Interface mutations in a minibinder directed against a Pseudoalteromonas HPt domain

The target was an HPt domain-containing protein from Pseudoalteromonas: MINQATFSQLQQDVGEQLAIQLLEVYLTESLELIKKLDIDSPQDVLEITAHSLKSSSRSYGALELASLCEKIEHQVKIGGVNAEVSTLITDVHAQSLVTFSHARELIDSTC

The starting design was a minibinder of 76 residues: MSELEREVEEIFEELYEKAGGSGRVLRLFEKAILEYAREGDKEQIKRAFRVLARYFDGRPEYEEVREEVLKILEKL

Backbone model:
């Protein structure tokens, strides 16, 4: 889910129109990034992708998605790709569905 | 055109050079920041540039652009 206080702060920082346009960019880019969070991806791809999605998700208030990405990044760094990382990848995909649906609703509701 | 608008235009010309012509997000920010410059709202300009720097964070191909934005913020 998109945290309302975080997204409202973004709207205040850059104006409502730019904030929505940036959220559209976030959604487009994150739909591609989530595909790379795959158990078959190389470890370095998982680390870079999780780091990127964590950072952008925090910027838009997708705090649950960012937390899962942080856990993936950490676990891959200390233990490589293992069963715990596989579980986290399943969880991040499930959370992404909820989060990206909410982002779409916010984009569509401000037209 | 105000002096602040001219300054913003010069800033974005340099950012486009460092970005290598890939500029959709830069164009979105430029349009918004020029509007703030027309209104004379320096604080909004600073906040918008901080967000722009964050957008490039974690993107290695844009590190040079991000560093330039941070230098600009130091001067504002």
């Amino acid at each position: 889910m998109i945290n309302q206080a975080t997204f409202s702060q973004l709207q205040q920082d850059v104006g409502e129109q730019l904030a929505i346009q940036l959220l559209e960019v976030y959604l487009t880019e994150s739909l591609e990034l989530i595909k790379k969070l795959d158990i078959d991806s190389p470890q370095d791809v998982l680390e870079i992708t999780a780091h990127s999605l964590k950072s952008s998700s925090r910027s838009y208030g997708a705090l649950e998605l960012a937390s899962l990405c942080e856990k993936i990044e950490h676990q891959v760094k200390i233990g490589g790709v293992n069963a715990e990382v596989s579980t986290l990848i399943t969880d991040v995909h499930a959370q992404s569905l909820v989060t990206f649906s909410h982002a779409r609703e916010l984009i569509d509701s401000t037209c | 055109m105000s002096e602040l608008e001219r300054e913003v235009e010069e800033i974005f010309e340099e950012l486009y050079e460092k970005a290598g012509g890939s500029g959709r997000v830069l164009r979105l920010f430029e349009k918004a920041i020029l509007e703030y410059a027309r209104e004379g709202d320096k604080e909004q300009i600073k906040r918008a540039f901080r967000v722009l720097a964050r957008y490039f964070d974690g993107r290695p191909e844009y590190e040079e652009v991000r560093e330039e934005v941070l230098k600009i913020l130091e001067k504002l």

The site lay mostly on target helices. From the binder's second helix, Arg24, Val25, Leu28, Phe29 and Ala32 covered target Leu18, Gln21, Leu22 and Val25. From its third, Arg47 and Val51 met a patch formed by target Leu10, Asp13 and Val14, while binder Tyr36 and Gln44 hydrogen-bonded to the backbone there. All structures and outcomes were computed, and none was measured in the laboratory. Each candidate carried mutations in the binder and was compared with the parent sequence, the best design up to that point.

The first candidate carried G58A/R59H. Gly58, at the end of the third helix, had grazed target His51, and Arg59, in the following loop, had formed a salt bridge with target Glu29. Predicted affinity increased greatly, and this became the parent sequence. Ala58 rested against target Ser56 and made a backbone hydrogen bond to Ser52, while His59 hydrogen-bonded to target Glu29. Together they may have anchored this end of the helix.

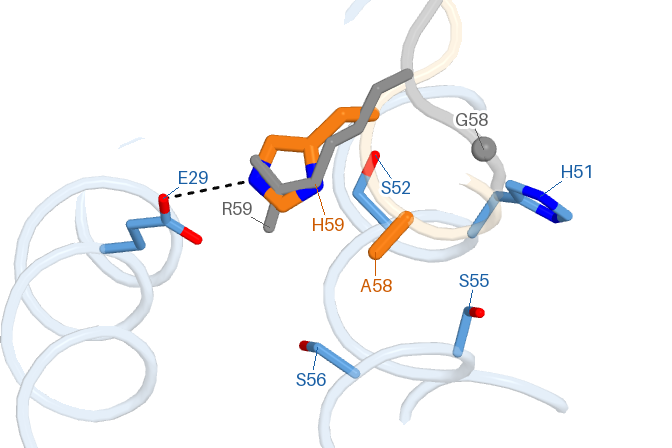
G58A/R59H beside target Glu29, His51, Ser52, Ser55 and Ser56, with old side chains in gray, new ones in orange and target residues in blue. Only one of the repeated predictions is pictured each time, with dashes for its possible hydrogen bonds; the text counts only contacts that most of the models share.

In D57E/Y62M, Asp57 had lightly touched target His51 and Ser55, and loop residue Tyr62 had made no lasting contact. The pair was predicted to improve binding and was carried forward. Glu57 and Met62 behaved like their predecessors, so the contacts did not explain the gain.

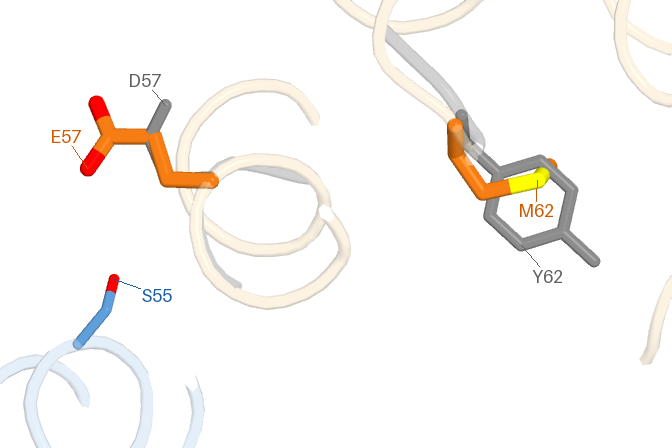
D57E/Y62M, shown with target Ser55.

R47F/H59R replaced an arginine lying against target Asp13 and the histidine bonded to target Glu29. Predicted affinity fell sharply, and the binder could not be placed reliably. Phenylalanine may have been a poor neighbour for the acidic Asp13, but its effect could not be separated from the reversion at position 59.

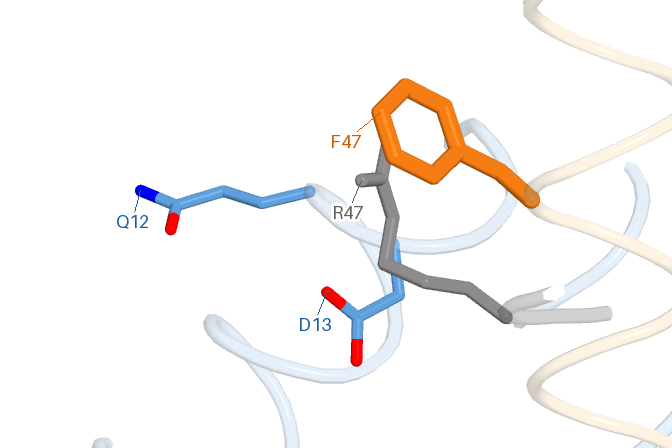
R47F near target Gln12 and Asp13.

The next candidate, L28I/R54E, altered a leucine resting on target Gln21 and an arginine at the fringe of target Leu10, Asp13 and Ser59. It was predicted to impair binding. Ile28 kept the Gln21 contact, whereas Glu54 only brushed Ser59. Reversing a charge near Asp13 could have been unfavorable, as could introducing a branched side chain less suited to a helix.

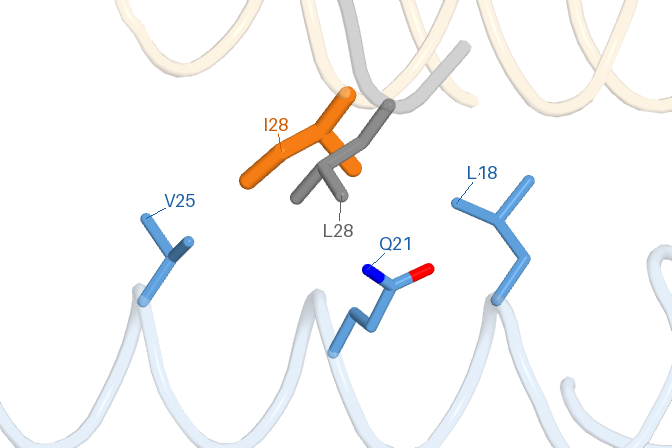
L28I with target Leu18, Gln21 and Val25.

R24K/Q44E changed Arg24, which in this parent sequence formed a salt bridge with target Glu24, and Gln44, which bonded to the backbone of target Asp13. Computed affinity decreased. Lys24 lay against target Val25, and Glu44 had no stable partner. Glutamate lacks the amide hydrogens that glutamine can donate to a backbone carbonyl, which probably contributed.

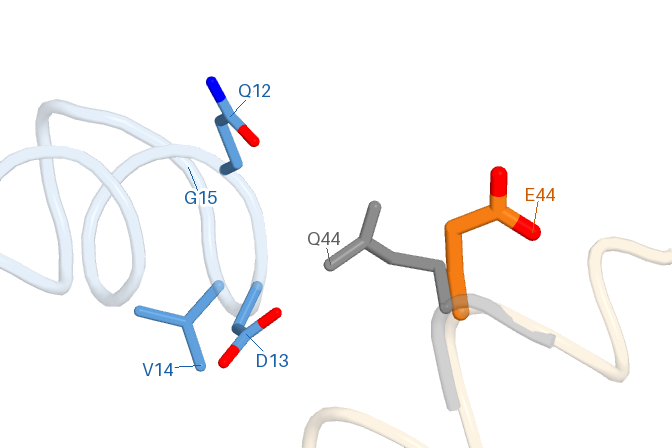
Q44E beside target residues Gln12 to Gly15.

In V51S/A58H, Val51 had sat against target Leu10 and Val14, and Ala58 against target Ser52 and Ser56. A large decrease in predicted affinity followed. Ser51 scarcely reached its patch, and His58 contacted target Ser55 and Ser56 without the bond to Ser52. The likely costs were lost hydrophobic contact at one position and excess bulk at the other.

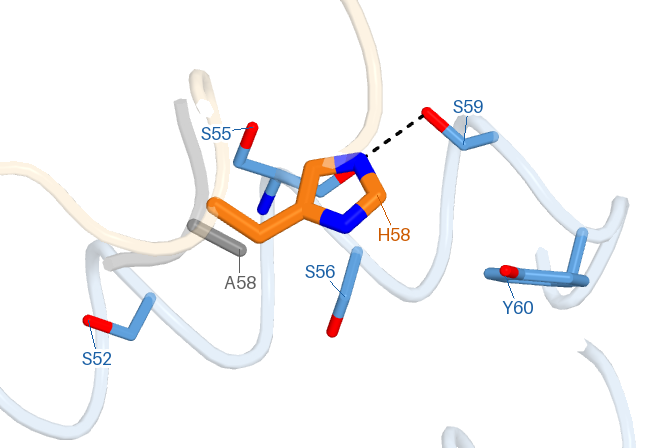
A58H among target Ser52, Ser55, Ser56, Ser59 and Tyr60.

A32V/E57R involved an alanine touching target Leu18 and a glutamate skimming target His51 and Ser55. Predicted affinity was essentially unchanged, and the parent sequence was retained. Val32 still met Leu18, and Arg57 made a backbone hydrogen bond to His51. Binder Tyr55 lost its packing against target Glu29, so gains and losses may have cancelled.

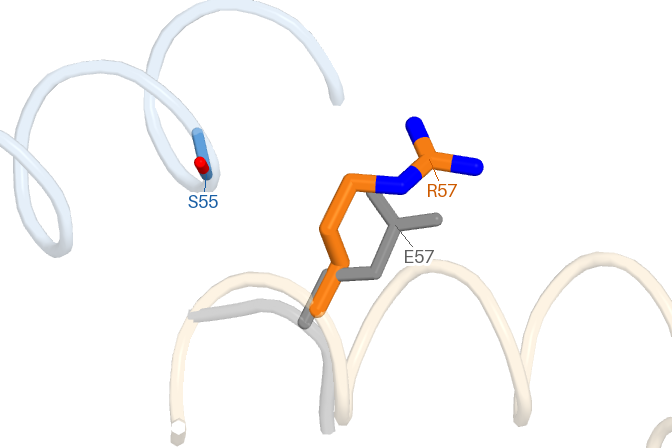
E57R next to target Ser55.

With A58Q/H59M, the mutations fell on the residues bonded to target Ser52 and Glu29, respectively. They were predicted to impair binding severely. Gln58 bonded to target Ser55 instead, Met59 made no persistent contact, and binder Tyr55 also lost its bond to Glu29. The longer glutamine may have shifted the binder, while methionine offered the carboxylate no donor.

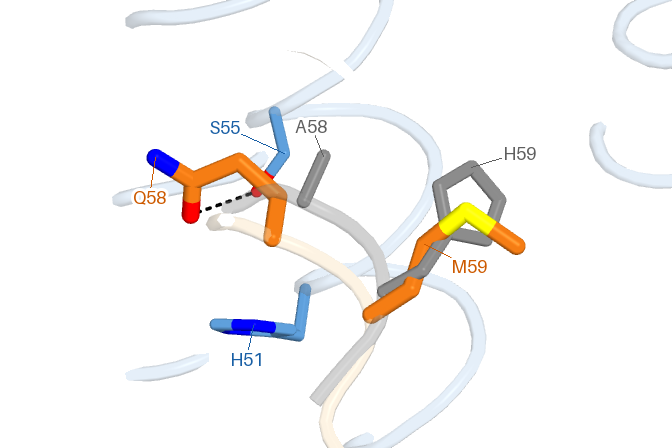
A58Q/H59M near target His51 and Ser55, with the old binder superimposed on the new pose.

R47H/E57A exchanged the arginine on target Asp13 and the glutamate bordering target His51 and Ser55. Modelled affinity decreased. His47 remained on Asp13 and Ala57 just reached His51, but binder Ala58 no longer packed against target Ser52. Losing positive charge beside Asp13 was a possible contributor, although neither mutation was isolated.

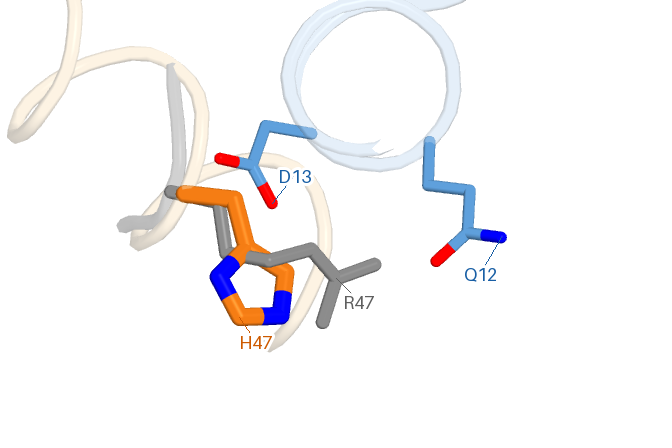
R47H alongside target Gln12 and Asp13.

In F29L/Q44E, Phe29 had covered target Leu18 and Leu22, and Gln44 had bonded to the backbone of target Asp13. The predicted loss of affinity was large. Leu29 made only glancing contact with target Val14 and Leu18, as did Glu44 with Asp13. Q44E had also appeared in a less damaging pair, suggesting that leucine filled this hydrophobic patch poorly.

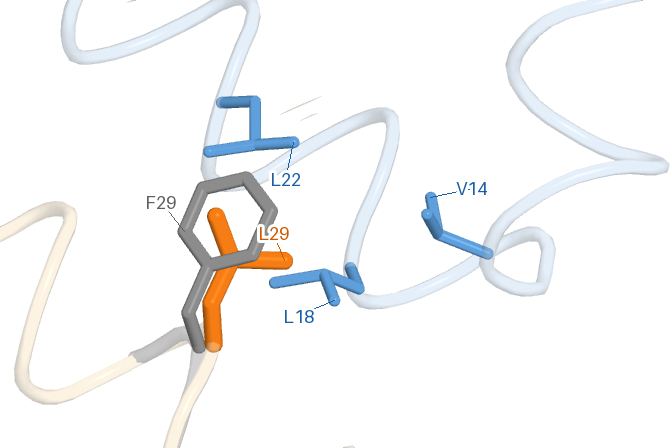
F29L facing target Val14, Leu18 and Leu22.

A32Q/F49L changed an alanine on target Leu18 and a third-helix phenylalanine with no consistent target contact. Predicted affinity increased, and the candidate became the parent sequence. Gln32 stayed on Leu18, and Leu49 remained out of contact. Binder Tyr36 and Gln44 gained hydrogen bonds to the backbone of target Gly15 and Gln12, respectively, and binder Val51 gained contact with target Asp13. The benefit may thus have come indirectly, from a small adjustment in how the helices sat.

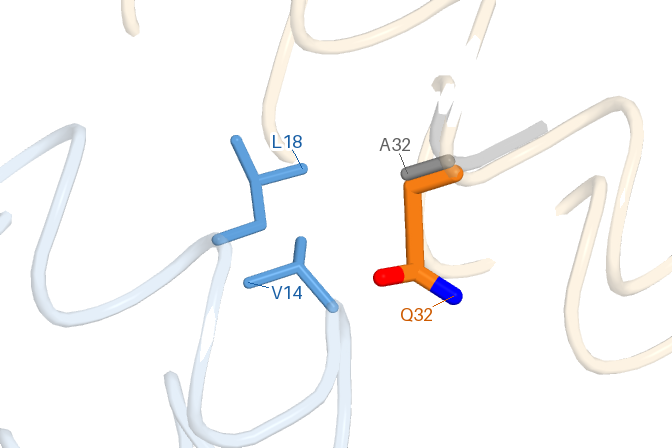
A32Q with target Val14 and Leu18.

Y36H/V51Y replaced the tyrosine bonded to the backbone of target Val14 and Gly15, and the valine nestled among target Leu10, Asp13 and Val14. Computed affinity dropped steeply. Tyr51 kept those neighbours and added a bond to Asp13, but His36 disengaged and binder Gln44 lost both backbone bonds. Histidine was perhaps too short, and the ring at position 51 may have propped the surfaces apart.

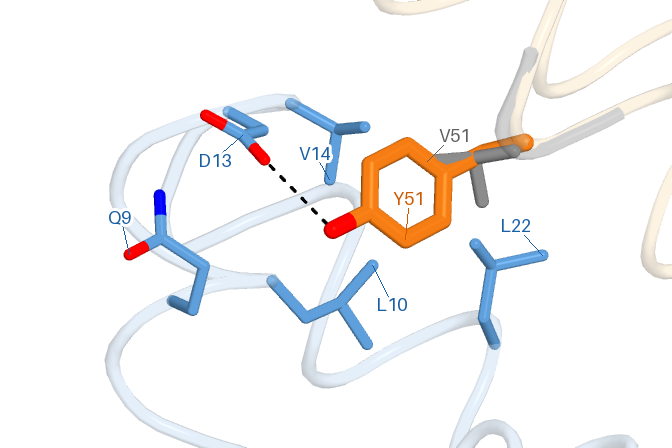
V51Y amid target Gln9, Leu10, Asp13, Val14 and Leu22.

The candidate F29M/Q44W altered the ring on target Leu18 and Leu22 and the amide bonded to target Gln12 and Asp13. It was predicted to impair binding greatly. Met29 contacted target Val14 and Leu18, Trp44 lay on Gln12 and Asp13 without bonding, and binder Tyr36 traded its two backbone bonds for one to Asp13. Nonpolar contact apparently could not replace the original hydrogen bonds.

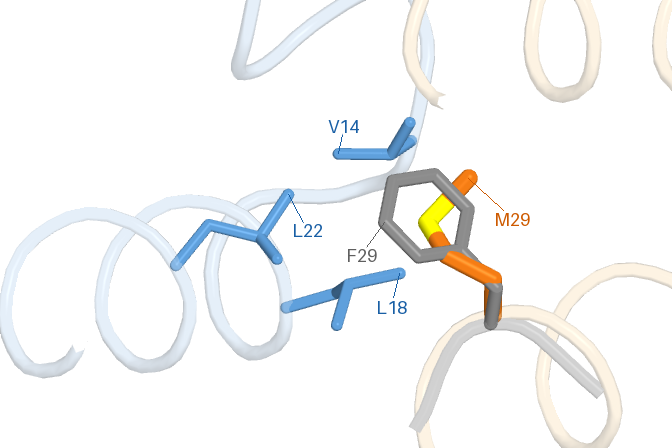
F29M beside target Val14, Leu18 and Leu22.

In L28M/R47N, Leu28 had touched target Leu18 and Gln21, and Arg47 target Asp13. Predicted affinity held about level, and neither mutation was kept. Met28 extended its reach to target Leu22 and Val25, and Asn47 stayed on Asp13, although binder Gln44 lost its bond there. Either both changes were tolerated, or broader packing offset a loss.

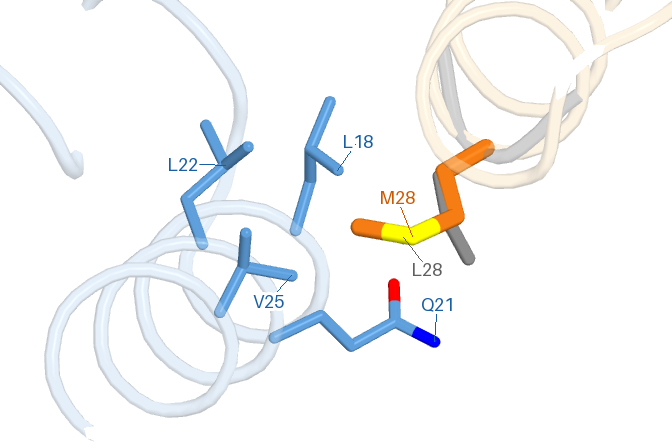
L28M with target Leu18, Gln21, Leu22 and Val25.

L28P/A58V changed the same leucine on target Leu18 and Gln21, together with the alanine on target Ser52 and Ser56. There was a large decrease in modelled affinity. Pro28 retained only Leu18, and Val58 met target Ser55 and Ser56 without bonding to Ser52. Proline probably disturbed the second helix, and valine, like histidine and glutamine, seemed too large for position 58.

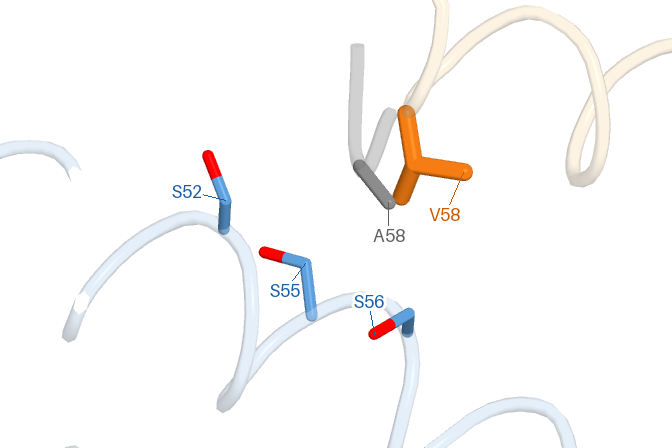
A58V near target Ser52, Ser55 and Ser56.

F29W/R47N replaced the residues lying on target Leu18 and Leu22 and on target Asp13. The pair was predicted to impair binding strongly. Trp29 touched both leucines and target Val14, while Asn47 hardly met Asp13. Binder Val51 lost target Leu10, and binder Tyr55 its bond to target Glu29. Because R47N had been part of a neutral pair, displacement by the larger ring was the likelier cause.

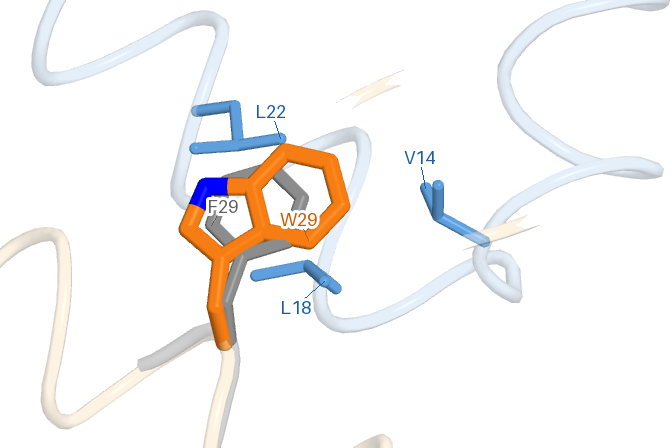
F29W against target Val14, Leu18 and Leu22.

L28Y/F29K altered adjacent residues that together covered target Leu18, Gln21 and Leu22. Predicted affinity decreased greatly, and no dependable arrangement of the complex emerged. Burying lysine among leucines would be expected to be costly, though the tyrosine may also have contributed.

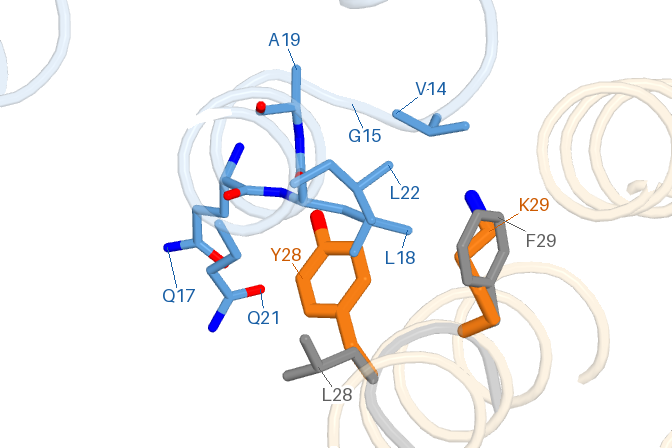
L28Y/F29K superimposed on the earlier design's pose, near target Val14, Leu18, Gln21 and Leu22.

In F29M/Q44F, the original residues had again engaged target Leu18 and Leu22 and the backbone of target Gln12 and Asp13. The mutations were predicted to impair binding. Met29 only skimmed the leucines, Phe44 rested on target Val14, and the backbone bonds from binder positions 36 and 44 disappeared, a plausible cause of the decline. The loss was smaller than with F29M/Q44W, so in this background position 44 tolerated phenylalanine better than tryptophan.

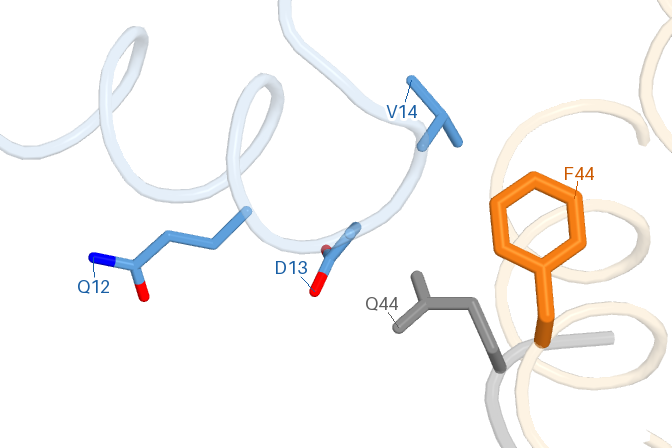
Q44F beside target Gln12, Asp13 and Val14.

The best design combined G58A/R59H, D57E/Y62M and A32Q/F49L. Its interface was modelled with confidence, and its predicted affinity was far above that of the starting design. Its sequence was: MSELEREVEEIFEELYEKAGGSGRVLRLFEKQILEYAREGDKEQIKRALRVLARYFEAHPEMEEVREEVLKILEKL

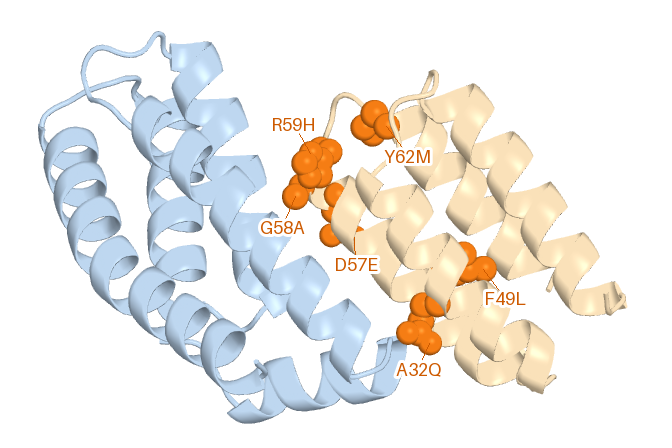
The final complex, with the target in pale blue, the binder in pale orange and side chains that differ from the start as orange spheres.

Overall, the predictions favored a hydrophobic centre flanked by hydrogen bonds, although paired mutations left individual contributions uncertain. Binder Val25, Leu28, Phe29 and Val51 covered the target's leucines and valines, with phenylalanine preferred at position 29, a compact nonpolar side chain at 51, and leucine or possibly methionine at 28. Binder Gln32 and Arg47 bordered this centre. On one side, binder Tyr36 and Gln44 supplied polar groups that reached the target backbone from Gln12 to Gly15. On the other, the small binder Ala58 fitted against target Ser52 and Ser56, and binder Tyr55 and His59 bonded to target Glu29. The predictions disfavored candidates with added bulk at 51 or 58, serine at 51, a smaller, larger or charged residue at 29, proline in the second helix, or acidic or aromatic replacements for Gln44.